Engineer: The target is a chitinase from a flowering plant, possibly just one domain of it, and the binder is an antibody Fv.

Target: MTVQPPKPSSHAVITGQWEPSTTDRAAGRVPGFGVITNIVNGGIECGHGHDNCVADRIGFYKRYCNIFGIGYGGNLDCYKQSPFA

Starting design: VH: QVQLQESGPGLVKPSETLSLTCAVSGYSISRGIIWGWIRQPPGKGLEWIGSIFLSIPPDYNPSLKSRVTISVDTSKNQFSLKLSSVTAADTAVYYCAGRSLFIAGIHNWGQGTLVTVSS VL: QSVLTQPPSVSAAPGQKVTISCSGSSSNIGIGYVSWYQQLPGTAPKLLIYDNNKRSSGIPDRFSGSKSGTSATLGITGLQTGDEADYYCGTIDESLGDVFGGGTKLEIK

The two are predicted to dock like this:
Amino acid sequence: MTVQPPKPSSHAVITGQWEPSTTDRAAGRVPGFGVITNIVNGGIECGHGHDNCVADRIGFYKRYCNIFGIGYGGNLDCYKQSPFA
Amino acid sequence: QVQLQESGPGLVKPSETLSLTCAVSGYSISRGIIWGWIRQPPGKGLEWIGSIFLSIPPDYNPSLKSRVTISVDTSKNQFSLKLSSVTAADTAVYYCAGRSLFIAGIHNWGQGTLVTVSS
Amino acid sequence: QSVLTQPPSVSAAPGQKVTISCSGSSSNIGIGYVSWYQQLPGTAPKLLIYDNNKRSSGIPDRFSGSKSGTSATLGITGLQTGDEADYYCGTIDESLGDVFGGGTKLEIK
């Protein structure tokens, strides 16, 4: 049984301040919109491959970014991220 | 180049509300910047007050949360700070600030404005 | 008291080097990237270092940063009189949001 790193706040992720641990990186948890989905509802939506709710969140996020003229960056999904414990 | 400028009253009476505005120029306030407020009492260190991103509810310093409101006015390209029920302990230089989405560090700072709370 | 601990002051002669420490905990420096800010007298802070060790645009390579465990260090070599300023570390805390050190005054003698 491995010790799991703490779940960061969404604030820490969106401000770029969250430093993923080695365990986070091995679990596919990296900065981006995907890990925010994992923070919010990862136990249900993340780590099982394609998920329609994750795809819907990405679609909304991209539309929001386009309206405000901002880049949405990489790491948008959590399909292969292990959920935060 | 993004420029931030604070404005508002430099003197506020105890128990009243401190109100500041940050004018943003060279960039649209509705684009991918997280806007925030930081203060510094004279001769003391920096304290984060709170941050706002788009229309998402702001994040606030827990020690100030009950007294703080940060809001955005996109029509004026400005964001604002209100701090209620002020005391002498709220005397500080107030900075507005900006940071990019998913990028660490506060890359953009206003000049700062001193607000004195005094009878 | 600041959440992150810095020495109140450090001093050194021109041309020498200095380090400024920043001590935190597993709830802040342990989980967050550390940034460093320079505040010249009468001015707003300026970002020097982000992501523990990356220099902000235009910052000379005599400024460096590092992080180990729950502590961080700012290094400044080839000290110049223009480096006389207050220096702050900053990071995220899992409960408090953004937190800063108390600041270190660098005196060039």

Where does the antibody sit?

Analyst: On a short helix and the following loop near the target's N-terminus, along with neighbouring residues from later in the chain. Numbering is sequential along each chain, rather than by an antibody scheme. All structures and binding effects here are model predictions, so experiments could show something different.

Engineer: The first trial is heavy S30L, in CDR-H1. What happens?

Analyst: It is predicted to boost binding, and it joins the parent sequence, the running best on which each edit is made. Serine and leucine both rest against target F68, but the larger, nonpolar leucine probably makes a better partner for that aromatic ring.

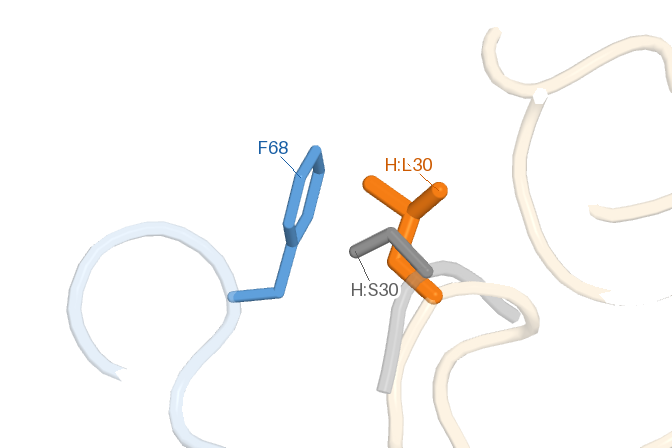
Heavy S30L beside target F68, with the old side chain in gray, the new one in orange and target residues in blue. In every panel, a dashed line is a polar contact in that particular model; the text follows the consensus of the predictions, so the two can differ.

Engineer: What about heavy D59S, in CDR-H2?

Analyst: Predicted affinity decreases sharply, so aspartate stays. It lies against target H11 and hydrogen-bonds to it, whereas the serine variant cannot be placed reliably on the target. This parent sequence may depend on a heavy-chain acid near that histidine.

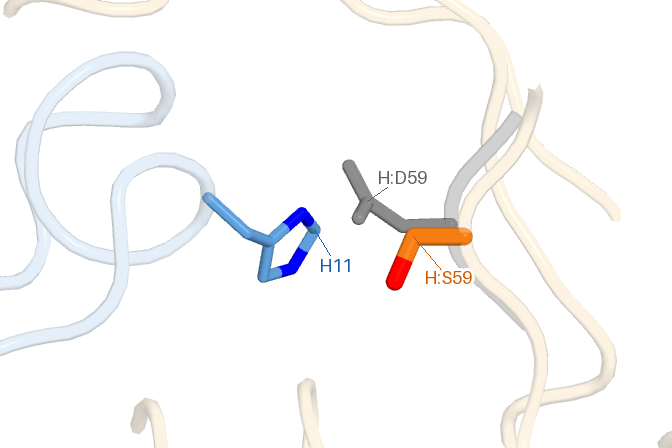
Heavy D59S near target H11, with the variant laid onto the parent's pose.

Engineer: How does light I92D, in CDR-L3, fare?

Analyst: It is far inferior by the score and is dropped. Isoleucine sits against target A12 and Q17, with a backbone hydrogen bond to Q17. Aspartate hydrogen-bonds to target H11 and Q17, but the antibody adopts a different pose. The new polar bonds apparently cannot replace the nonpolar fit.

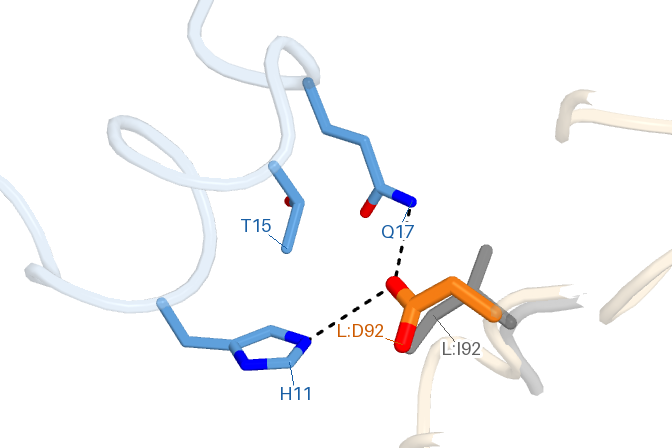
Light I92D with target H11, T15 and Q17, the old binder laid onto the new pose.

Engineer: And heavy I34T, in CDR-H1?

Analyst: That is predicted to diminish binding, so the parent sequence stands. Isoleucine presses against target I14 and T15, which the smaller threonine only grazes. Heavy R99 and A104 gain contact with target Q17, while heavy W48 loses target H11. Nonpolar bulk seems useful against this helix.

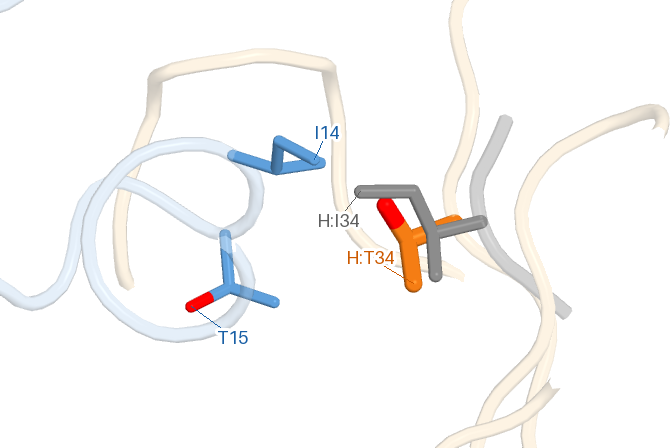
Heavy I34T beside target I14 and T15.

Engineer: What does heavy I103L do in CDR-H3?

Analyst: Predicted affinity is essentially unchanged, and isoleucine is kept. Both isomers merely brush target T15 and G16, so their different branching probably has little to act on.

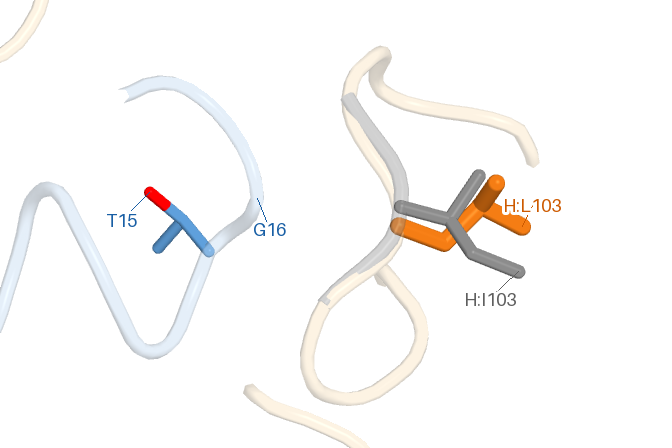
Heavy I103L beside target T15 and G16.

Engineer: What comes of light T91Y, in CDR-L3?

Analyst: It is predicted to destabilize the complex greatly and is discarded. Threonine has only a glancing contact with target Q17, and the variant has no dependable pose. A tyrosine ring may be too large for the space, though the contacts cannot confirm that.

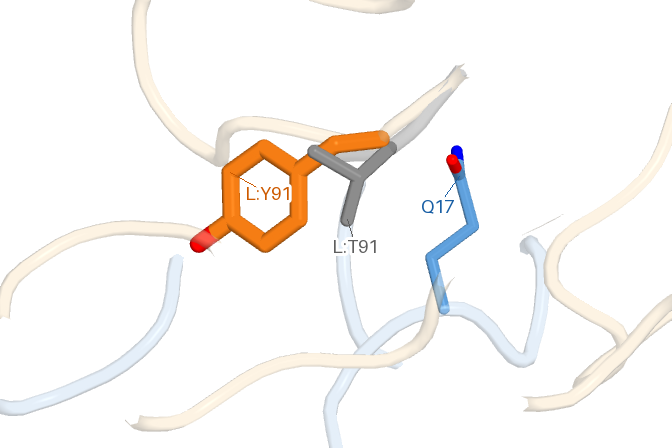
Light T91Y near target Q17, with the variant laid onto the parent's pose.

Engineer: How about heavy F53T, in CDR-H2?

Analyst: Predicted affinity decreases steeply, so phenylalanine remains. Its ring leans on target I14, while threonine makes no consistent target contact. Heavy L101 also loses target I14, and light I31 loses target P6. The ring plausibly supports a hydrophobic cluster around target I14.

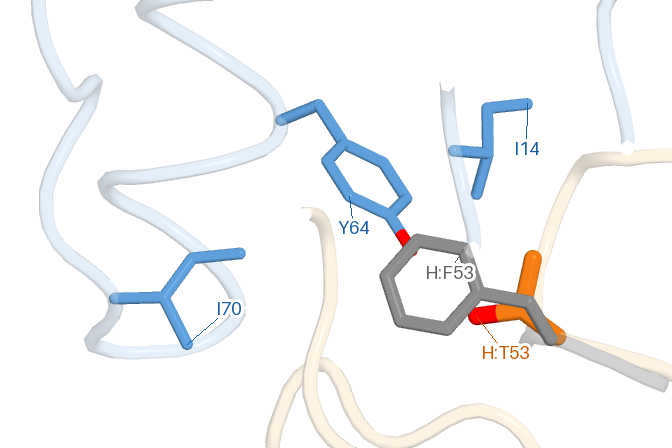
Heavy F53T with target I14, Y64 and I70.

Engineer: Back in CDR-H1, what does heavy L30N give?

Analyst: It is inferior by the score, and leucine is retained. Asparagine still meets target F68, so the contact alone doesn't explain the difference. With leucine ahead of both serine and asparagine, the likely preference is for a nonpolar surface against that ring.

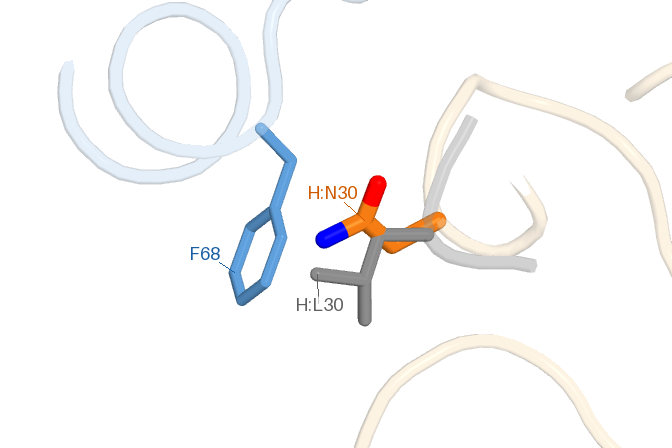
Heavy L30N beside target F68.

Engineer: And heavy S55T, in CDR-H2?

Analyst: The two are about level by the score, so serine stays. It has no lasting contact with the target, and threonine only just reaches target Y64. An extra methyl group at this edge seems to add little.

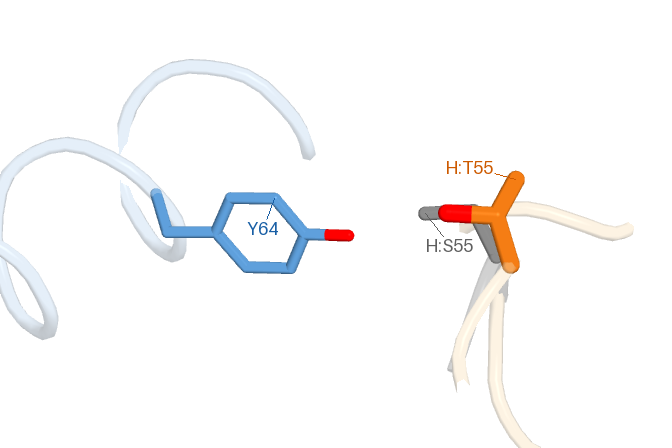
Heavy S55T near target Y64.

Engineer: What happens with heavy D59I, in the same loop?

Analyst: The edit is predicted to diminish binding severely and is not kept. Aspartate both touches and hydrogen-bonds to target H11, while the isoleucine variant has no trustworthy placement. Neither a small polar residue nor a hydrophobic one substitutes in this parent sequence, which suggests the lost charge matters.

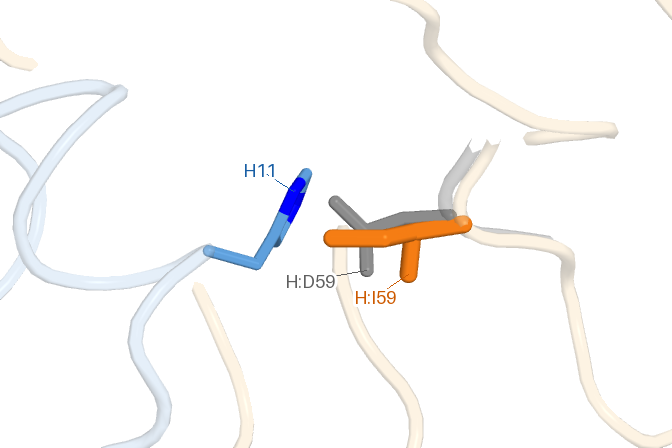
Heavy D59I near target H11, with the variant laid onto the parent's pose.

Engineer: How does heavy L54Q, also in CDR-H2, compare?

Analyst: It is predicted to destabilize the complex, so leucine remains. Leucine lies against both target Y64 and F68. Glutamine keeps the Y64 contact and adds a hydrogen bond there, but gives up F68. Covering the aromatic patch appears to be worth more than that bond.

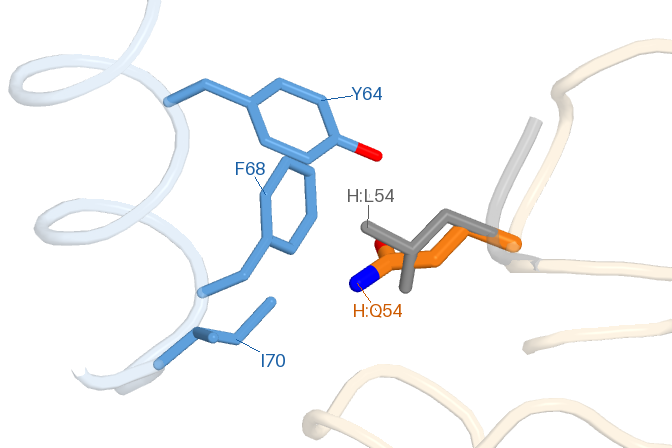
Heavy L54Q with target Y64, F68 and I70.

Engineer: What about heavy L101Q, in CDR-H3?

Analyst: By the score it is much inferior, and it is set aside. Leucine's contact with target I14 gives way to a bond between the glutamine's backbone and that of target G16. Heavy I34, W48 and F102 lose contact with target I14, H11 and V13, respectively. Heavy L54 gains target I70, and heavy R99 gains target Q17 and a hydrogen bond to the target T15 backbone. Those gains apparently don't offset looser packing along the helix.

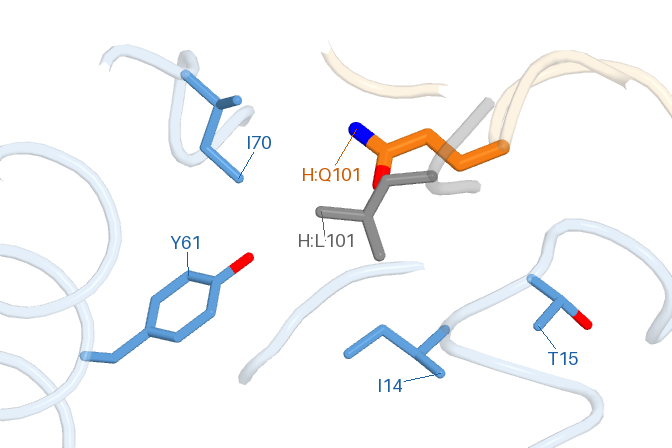
Heavy L101Q with target I14, T15, Y61 and I70.

Engineer: What does light G32K do in CDR-L1?

Analyst: Predicted affinity decreases greatly, so glycine is kept. It skims target Q17 and E19, and no reliable pose emerges with lysine. Its neighbours, light I31 and Y33, hydrogen-bond to the target backbone, so a long side chain may crowd that pairing or alter the loop's shape.

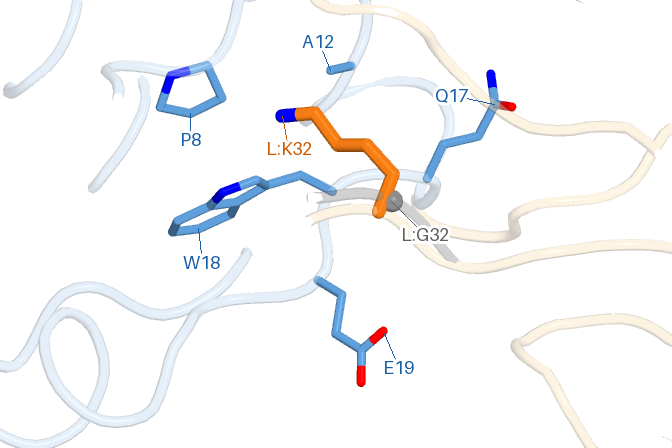
Light G32K with target P8, A12, Q17, W18 and E19, the variant laid onto the parent's pose.

Engineer: And heavy S51D, in CDR-H2?

Analyst: It is predicted to stabilize the complex and enters the parent sequence alongside heavy S30L. Serine hardly reaches target H11, whereas aspartate settles against it. Heavy D59 loses its hydrogen bond to that histidine but still touches it. A carboxylate may suit the histidine ring, which can carry a positive charge, although no new hydrogen bond or salt bridge appears.

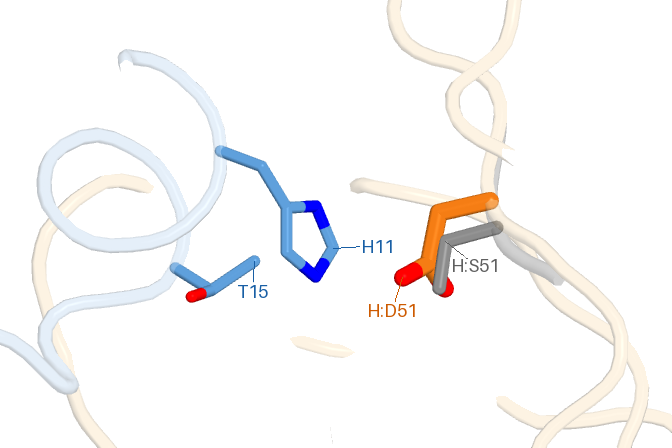
Heavy S51D beside target H11 and T15.

Engineer: How does heavy S100Q, in CDR-H3, turn out?

Analyst: Predicted binding holds about steady, and the edit is not carried forward. Either residue makes only faint contact with target I14. Heavy L54 picks up target I70, with no evident benefit.

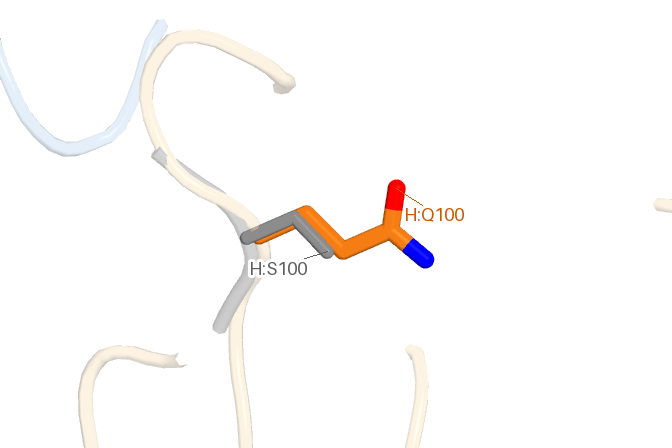
Heavy S100Q, with no target residue close enough to be drawn.

Engineer: What comes of heavy D59A, in CDR-H2?

Analyst: It is roughly equal by the score, so aspartate stays. Both residues rest against target H11. Unlike the serine and isoleucine trials, this one has heavy D51 present, and heavy D59 has already lost its hydrogen bond. Heavy D51 may now supply the useful acid, but alanine is untested without it, so the tolerance could also be specific to alanine.

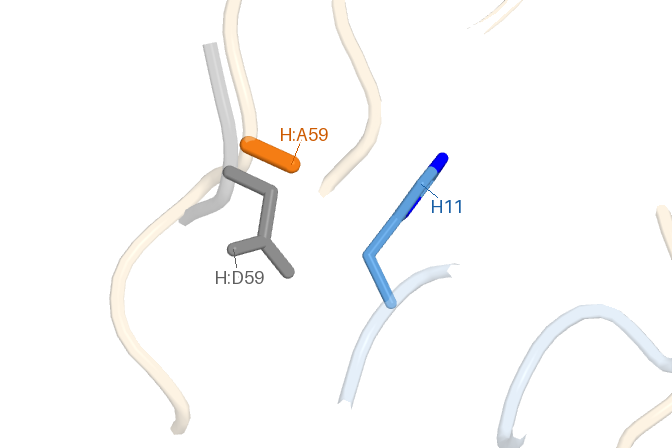
Heavy D59A beside target H11.

Engineer: What about heavy F102S, in CDR-H3?

Analyst: It is predicted to diminish binding drastically and is dropped. Phenylalanine nestles among target V13, I14, G32 and I36, and its backbone hydrogen-bonds to that of I14. Serine holds none of these contacts. Heavy I34 and L101 also lose target I14, heavy R99 trades target T15 for a hydrogen bond to target Q17, and heavy A104 meets Q17 too. The ring probably anchors the loop in a hydrophobic pocket.

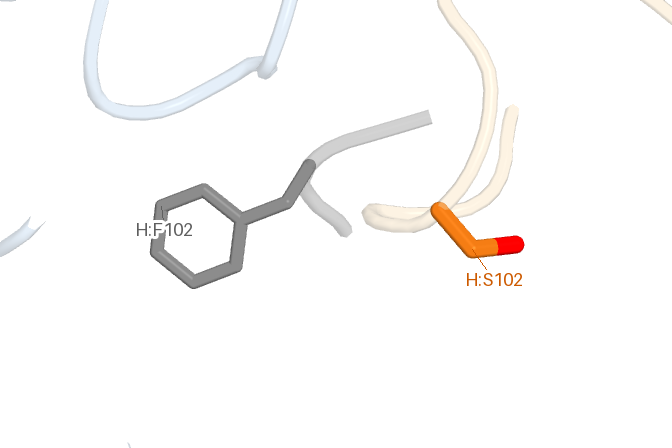
Heavy F102S, with the old binder laid onto the new pose and no target residue close enough to be drawn.

Engineer: How does light Y33N, in CDR-L1, fare?

Analyst: Predicted affinity decreases, and tyrosine is retained. It lies along target Q17, W18 and E19, with a backbone-to-backbone hydrogen bond to Q17. Asparagine keeps all of that except the W18 contact and adds a hydrogen bond to the target G16 backbone. The broad ring seems to fit this loop better than a small amide.

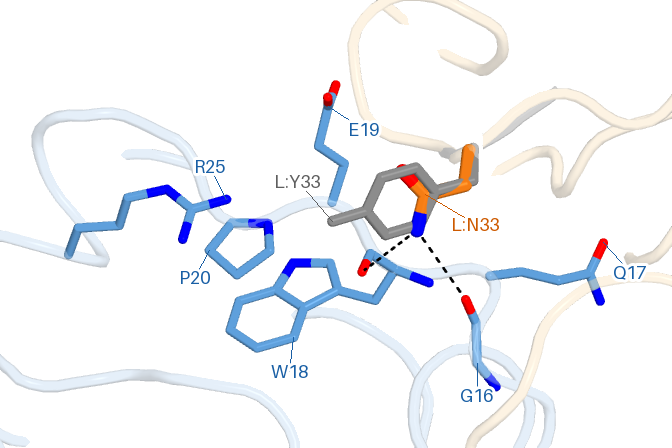
Light Y33N with target G16, Q17, W18, E19, P20 and R25.

Engineer: Which design is best overall?

Analyst: The one carrying heavy S30L and heavy S51D. It is superior to the starting design by the score, and its interface is predicted with confidence.

Final design: VH: QVQLQESGPGLVKPSETLSLTCAVSGYSILRGIIWGWIRQPPGKGLEWIGDIFLSIPPDYNPSLKSRVTISVDTSKNQFSLKLSSVTAADTAVYYCAGRSLFIAGIHNWGQGTLVTVSS VL: QSVLTQPPSVSAAPGQKVTISCSGSSSNIGIGYVSWYQQLPGTAPKLLIYDNNKRSSGIPDRFSGSKSGTSATLGITGLQTGDEADYYCGTIDESLGDVFGGGTKLEIK

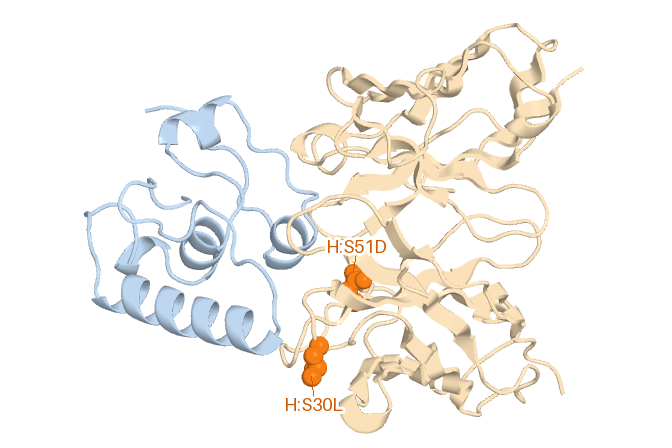
The whole final complex, with the target in pale blue, the binder in pale orange and the side chains from heavy S30L and S51D as orange spheres.

Engineer: So what does this target want from a binder?

Analyst: The predictions favor a hydrophobic core around target I14, with aromatic rings at heavy 53 and 102 and aliphatic side chains at heavy 34 and 101. Beside it, they favor leucines at heavy 30 and 54 against target F68. Near target H11 they favor an acid, and with aspartate at heavy 51, heavy 59 tolerates alanine.

On the light chain, they favor isoleucine at 92 against target A12 and Q17, and tyrosine at 33 along the target loop. Light D98 hydrogen-bonds to target H11 and Q17, while light N52 and K67 meet target E19 through a hydrogen bond and a salt bridge, though no trial tests those three positions.

The predictions argue against large side chains at light 32 and 91, and against trading hydrophobic or aromatic packing for polar side chains, even when a new hydrogen bond forms.